Substitutions in a nanobody designed against a YdhG-like domain-containing protein

A loop tryptophan, contacted by all three binding loops of a designed nanobody, was the most distinctive residue of the site on the target, a YdhG-like domain-containing protein. All structures and effects described here came from computation, and none was measured in an experiment.

Target sequence: MEVFEEYLAGIDHPEHRARMEEVLGWVAETFPNLTPKIAWNQPMFTDHGTFIIGFSVAKNHLAVAPESAGIDRFSEEIVQAGYDHTKQLVRFRWDRPVDFSLLEKMIEFNIADKADCSTFWRK

Starting nanobody sequence: EVQLVESGGGLVQPGRSLTLSCAASGFTIWGYELGWYRQAPGKQRELVAAIGDDFTEYADSVKGRFTISRDNAKNSIYLQMNSLRPEDTALYYCAAESFPARDIKYWGQGTQVTVSS

Folding the sequences together gives this model.
């Protein structure tokens, strides 16, 4: 993804950089109708101008931002996958495999739930 | 040290205009979603307008009357308030929201806007 090249180059830890590249590439391939972009210096995907899913790098995890509605909908699945979460973020620890099935479900939920959303964030 | 400093508030007559300014220091506004919030006496603080990298959002009560803007060179945001009404009377705050945590990291001290004849 050309839009993410500069962002990825800025990740100093090579294993974290590779993991983020894998995740961003997977989202782009699995959901080709989403628009990849950088906002607030962080990578994200939008659909018809509304936020769908975003990501960042932290010391101990790849943070996944599906909005609070996505956290609420999948809170049990997040815990069952072995991740913790905040009200806004899922923490994909670097020392664990990425659960792409969970990531896919969160993205599918947001695409469907926000199909008629005309604002960047959920109301 | 991080600061958000609002200015431009005052007493104005209904139908008039004001421009609020918010200057940021200690961080660049590029990495944050910035917004104007207001709190009238006895009411909860509410979002008035927000500006991100490529979007703006407004409360329904101010759409068409208020415009948020930013100037990256001055590290500042502005709120142009036209056609002011008495119900716009409030303390107006500038705030910066981080991504992806979506929490307000910084609040300004506020500037009072009073709309009265």
């Amino acid at each position: 993804m050309e839009v993410f090249e500069e962002y990825l180059a800025g990740i100093d830890h090579p294993e974290h950089r590779a993991r983020m590249e894998e995740v961003l590439g997977w989202v782009a391939e699995t959901f080709p109708n989403l628009t990849p972009k950088i906002a607030w210096n962080q990578p994200m995907f939008t659909d018809h101008g509304t936020f769908i899913i975003g990501f960042s790098v932290a010391k101990n995890h790849l943070a996944v931002a599906p909005e609070s509605a996505g956290i609420d909908r999948f809170s049990e699945e997040i815990v069952q996958a072995g991740y913790d979460h905040t009200k806004q973020l899922v923490r994909f620890r670097w020392d664990r495999p990425v659960d792409f099935s969970l990531l896919e479900k969160m993205i599918e939920f947001n695409i469907a739930d926000k199909a008629d959303c005309s604002t960047f964030w959920r109301k | 040290e991080v600061q958000l400093v609002e200015s431009g508030g005052g007493l104005v007559q209904p139908g008039r205009s004001l421009t609020l300014s918010c200057a940021a220091s200690g961080f660049t506004i590029w990495g944050y979603e910035l917004g104007w919030y207001r709190q009238a006496p006895g009411k909860q603080r509410e979002l008035v307008a927000a500006i991100g990298d490529d979007f703006t959002e407004y409360a329904d009560s101010v759409k068409g009357r208020f415009t948020i803007s930013r100037d990256n060179a001055k590290n500042s945001i502005y709120l142009q308030m036209n056609s002011l009404r008495p119900e716009d009377t409030a303390l107006y705050y500038c705030a910066a929201e981080s991504f992806p945590a979506r929490d307000i990291k910084y609040w300004g001290q506020g500037t009072q806007v009073t709309v009265s004849s």

Numbering ran sequentially along each chain, without an antibody scheme. In the starting model, that tryptophan, target W40, lay against binder E33 (CDR1), F55 (CDR2) and F99 (CDR3) and formed hydrogen bonds with binder Y32 and D53. Binder D54 made a salt bridge with target K37. Each variant was made from and compared with the template, the best design up to that point.

(1) The substitution R to L at position 102 replaced a CDR3 arginine that rested against target Q88 and W121. Predicted affinity decreased sharply, and the starting design remained the template. The variant could not be placed reliably on the target. Leucine is hydrophobic like the stem of arginine but lacks its reach and charged tip, either of which may have mattered.

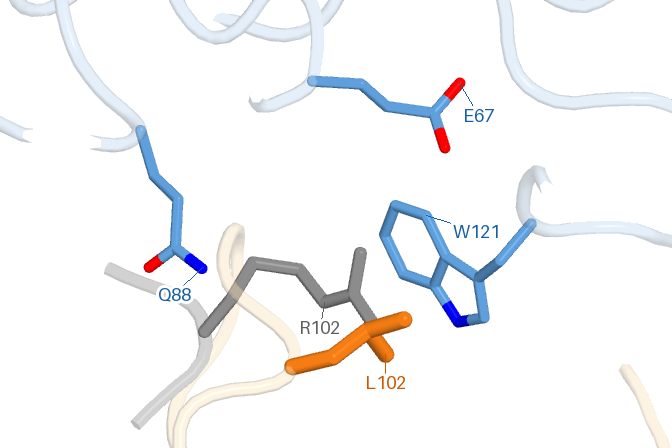
R to L at position 102, with the old side chain in gray, the new one in orange, and target E67, Q88 and W121 in blue. Only one of the repeated predictions is pictured each time, with dashes for its possible hydrogen bonds; the text follows the consensus of the predictions, so the two can differ.

(2) R to W at position 102 exchanged the same arginine, beside target Q88 and W121, for a large aromatic residue. By the model, this variant was far less likely to bind. Its binding geometry was uncertain, which suggested that bulk and a flat ring could not stand in for arginine.

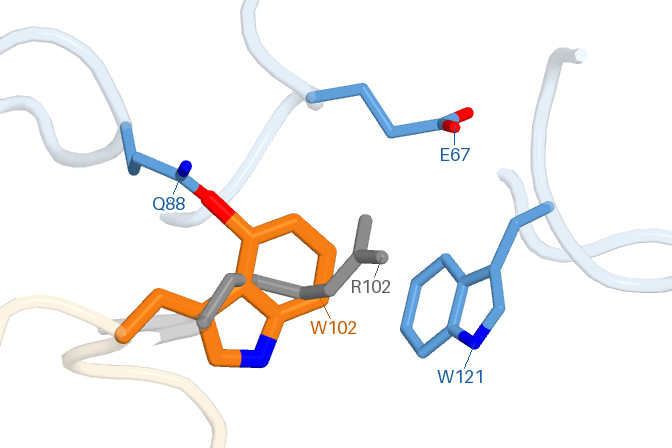
R to W at position 102, shown with target E67, Q88 and W121.

(3) R to G at position 102 removed the side chain that met target Q88 and W121. A large decrease in predicted affinity followed, and no dependable complex emerged. Lost packing and a more flexible CDR3 were both plausible causes.

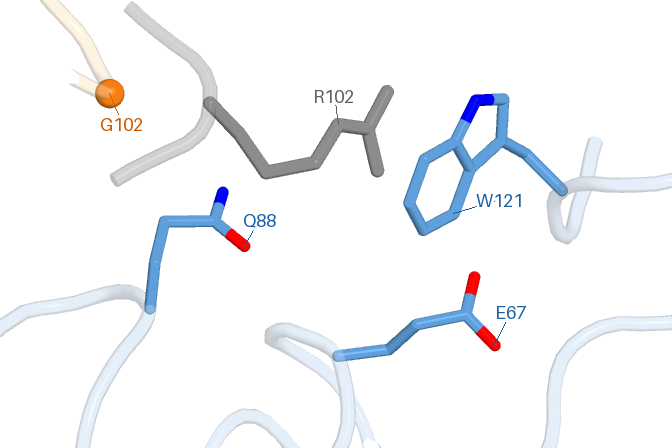
R to G at position 102, overlaid on the template's pose near target E67, Q88 and W121.

(4) F to G at position 99 removed a CDR3 ring that sat among target W40, Q42, M44, F51 and W121. Predicted affinity decreased, and the phenylalanine was kept. The variant had no well-defined position on the target. Glycine presumably left this largely aromatic and hydrophobic pocket unfilled.

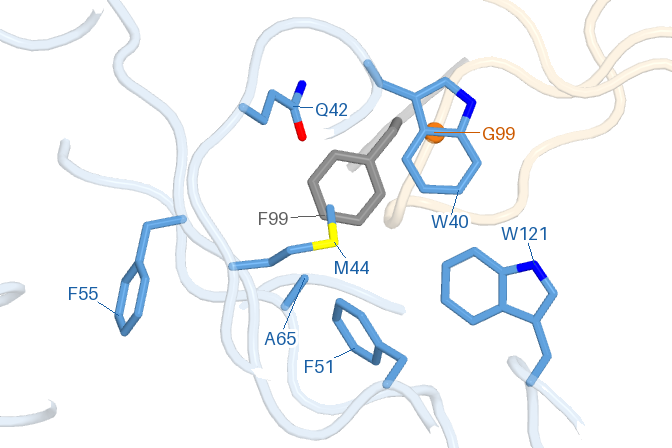
F to G at position 99, shown with target W40, Q42, M44, F51, F55, A65 and W121.

(5) W to T at position 30 replaced a CDR1 tryptophan that only grazed target W40 and N41. Predicted affinity increased greatly, and this variant became the template. Threonine made similarly marginal contact with the same residues, so the contacts did not explain the gain. A small polar side chain may have suited the rim of the interface better than a bulky ring with little to pack against.

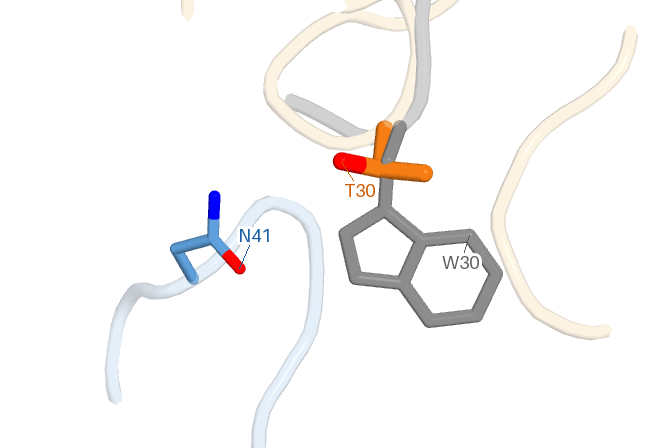
W to T at position 30, shown with target N41.

(6) R to Q at position 102 put a neutral amide in place of the arginine lying against target Q88 and W121. The model rated this variant much less likely to bind than the T30 template and gave it no trustworthy orientation. Glutamine can donate hydrogen bonds but is shorter and uncharged, so polarity alone appeared insufficient.

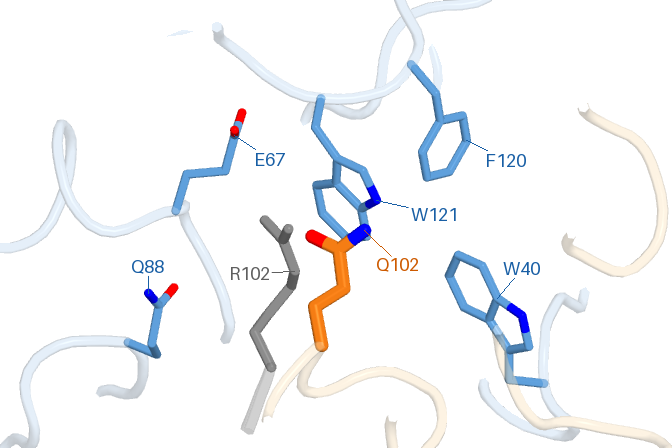
R to Q at position 102, overlaid on the template's pose near target W40, E67, Q88, F120 and W121.

(7) E to D at position 57 shortened an acidic CDR2 side chain that brushed target T119, F120 and W121. Predicted affinity increased, and D57 joined T30 in the template. The aspartate formed a salt bridge with target K123. Because the charge was unchanged, the gain probably came from geometry, with the shorter side chain holding its carboxylate where the lysine could pair with it.

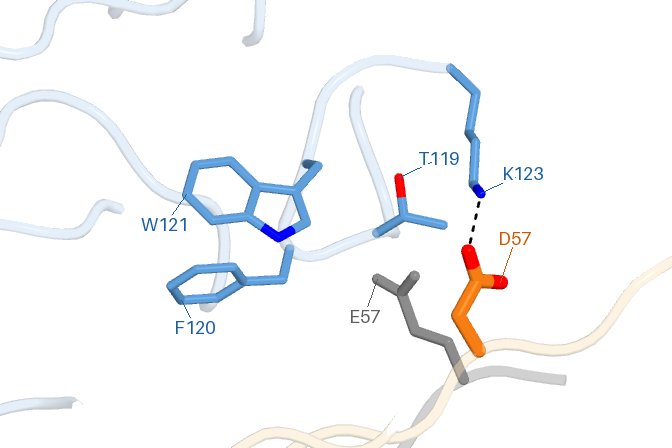
E to D at position 57, shown with target T119, F120, W121 and K123.

(8) D to N at position 57 exchanged the salt-bridge partner of target K123 for an amide of similar size. The variant was less likely to bind, by the model, and D57 was retained. Asparagine made no persistent target contact, and binder K63, in the framework, now lay near the like-charged target K123. Since shape had hardly changed, the loss pointed to the value of a negative charge here.

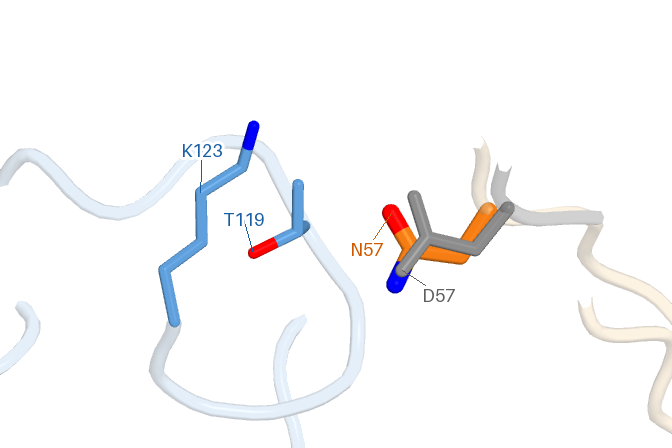
D to N at position 57, shown with target T119 and K123.

(9) P to T at position 100 altered a CDR3 residue nestled against target S56 and L89. Predicted affinity decreased steeply, and the bound arrangement became uncertain. The proline ring probably supplied a compact packing surface while constraining the backbone next to binder F99, a combination that threonine could not provide.

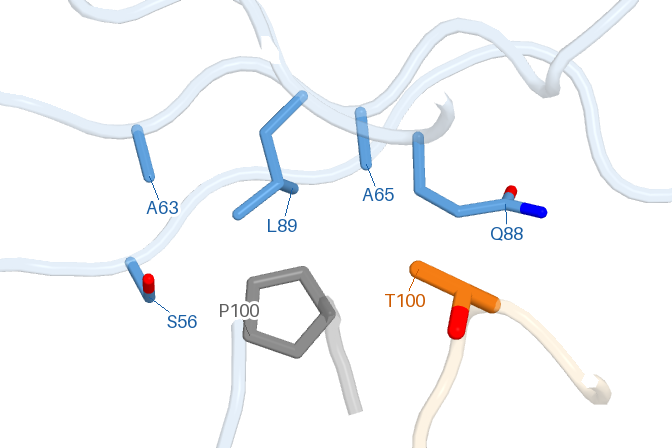
P to T at position 100, overlaid on the template's pose near target S56, A63, A65, Q88 and L89.

(10) R to P at position 102 placed a rigid, cyclic residue where arginine had touched target Q88 and W121. Binding became far less likely in the model, which found no reliable placement for the nanobody. Proline lacks both the length and the charge of arginine, and it may also have distorted the loop.

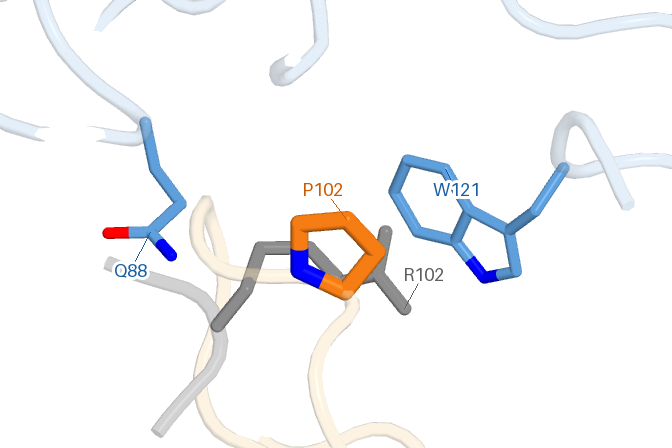
R to P at position 102, shown with target Q88 and W121.

(11) L to M at position 34 changed a CDR1 residue that had no sustained contact with the target. Predicted affinity increased, and M34 was carried forward with T30 and D57. Methionine also stayed off the target, while binder K63 came near target K123, a pairing of like charges that could not account for a gain. This position usually faces the nanobody core, so altered internal packing may have helped to position the neighbouring binder E33.

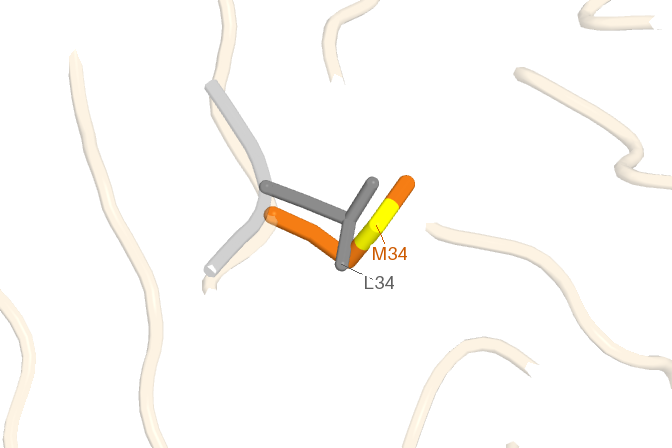
L to M at position 34, with no target residue near enough to be drawn.

(12) P to G at position 100 replaced the ring that met target S56 and L89 with the most flexible residue. The result was a large decrease in predicted affinity, with no credible bound structure. As with threonine, the loss was consistent with a need for the shape and backbone restraint of proline.

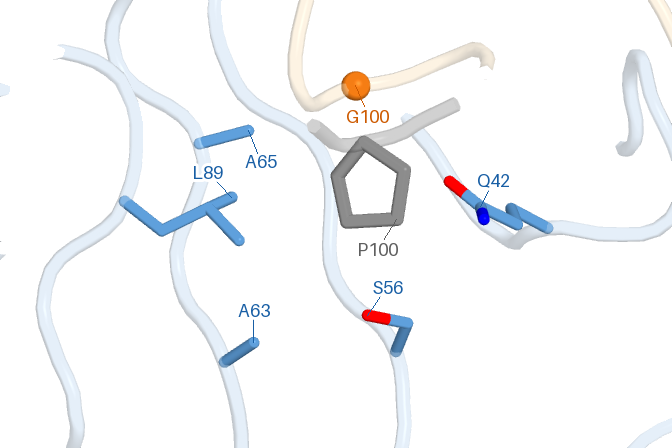
P to G at position 100, shown with target Q42, S56, A63, A65 and L89.

(13) R to H at position 102 substituted an imidazole ring for the long side chain alongside target Q88 and W121. By the model, the variant was much less likely to bind. Histidine still lay against both residues, but binder F99 lost a contact that it had made with target G54 in the template. Touching the same partners was apparently not enough, and the shorter, mostly neutral side chain may have changed how CDR3 was seated.

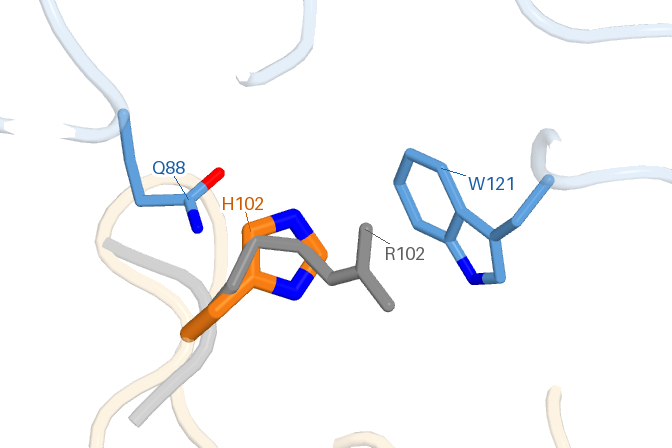
R to H at position 102, shown with target Q88 and W121.

(14) E to S at position 97 replaced a CDR3 glutamate that made no lasting contact with the target. Predicted affinity decreased greatly, so E97 stayed. Serine did not engage the target either, but binder F99 lost its contact with target A65, and binder R102 lost its contact with target Q88. Binder D53 regained a hydrogen bond to the backbone of target W40, which the template lacked. The pattern suggested that E97 supported the conformation of CDR3 from within the nanobody.

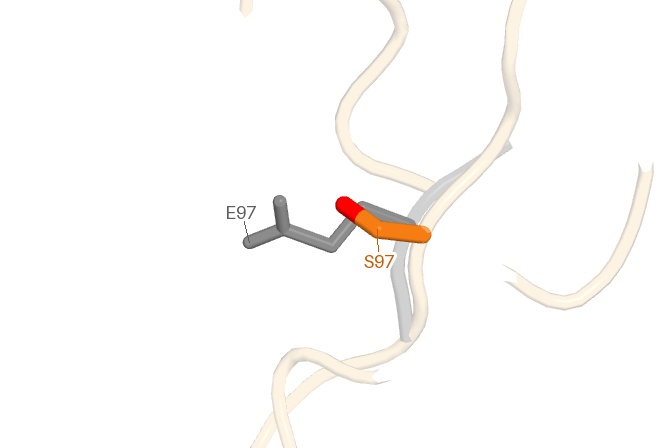
E to S at position 97, with no target residue close enough to be shown.

(15) E to D at position 33 shortened the CDR1 side chain that lay against target W40 and hydrogen-bonded to target W121. The model judged binding far less likely and did not settle on a reliable complex. The charge was conserved, so the extra methylene of glutamate was probably needed to engage both tryptophans at once.

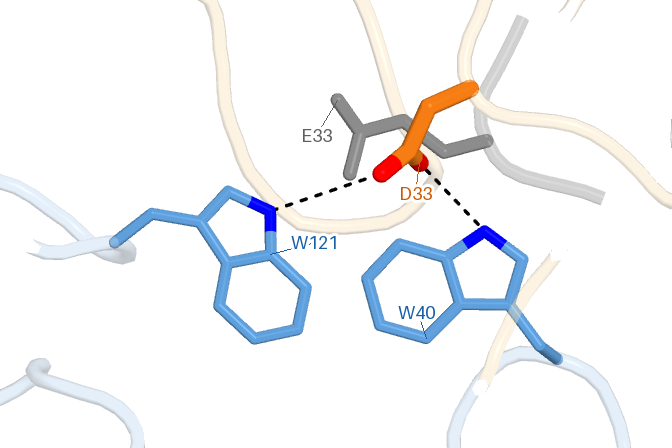
E to D at position 33, shown with target W40 and W121.

(16) R to L at position 102 was repeated on the template carrying T30, M34 and D57, in which the arginine still contacted target Q88 and W121. Predicted affinity again decreased sharply, and the template was unchanged. The placement of the nanobody was once more uncertain, implying that gains elsewhere had not relieved its dependence on arginine.

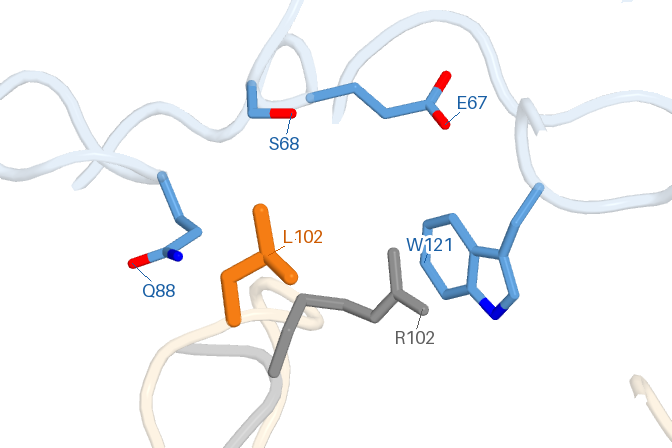
R to L at position 102, shown with target E67, S68, Q88 and W121.

The best design of the series combined W to T at position 30, L to M at position 34 and E to D at position 57. By the model, it was far more likely to bind than the starting nanobody, and its interface was predicted with confidence.

Final nanobody sequence: EVQLVESGGGLVQPGRSLTLSCAASGFTITGYEMGWYRQAPGKQRELVAAIGDDFTDYADSVKGRFTISRDNAKNSIYLQMNSLRPEDTALYYCAAESFPARDIKYWGQGTQVTVSS

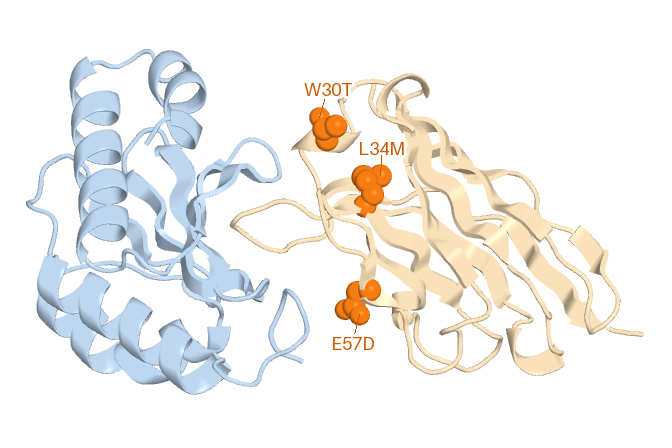
The whole final complex, with the target in pale blue, the binder in pale orange and the side chains that differ from the start as orange spheres.

Overall, the predictions favored a binder organized around target W40 and W121. Binder F99 supplied an aromatic ring that touched both and extended to target Q42, M44, F51, G54 and A65. Binder P100 provided a rigid, compact surface for target S56 and L89, and binder E33 had the length to reach both tryptophans. Against target Q88 and W121, the long, positively charged binder R102 was strongly preferred to every aliphatic, aromatic, polar or small replacement tried. The backbone hydrogen bond from binder Y32 to target W40, the salt bridge from binder D54 to target K37 and the packing of binder F55 against target W40 and F120 completed the interface but were not varied.

Around this core, the predictions favored threonine over a bulky tryptophan at binder position 30, methionine over leucine at 34 and glutamate over serine at 97, although these residues made little or no target contact. A short acidic residue was preferred at 57, though its salt bridge with target K123 was not among the contacts of the final model, where binder K63 remained near that lysine. The changes to avoid, by the model, were replacing binder R102 or P100, removing the ring of F99, shortening E33 and removing the negative charge at position 57 or 97.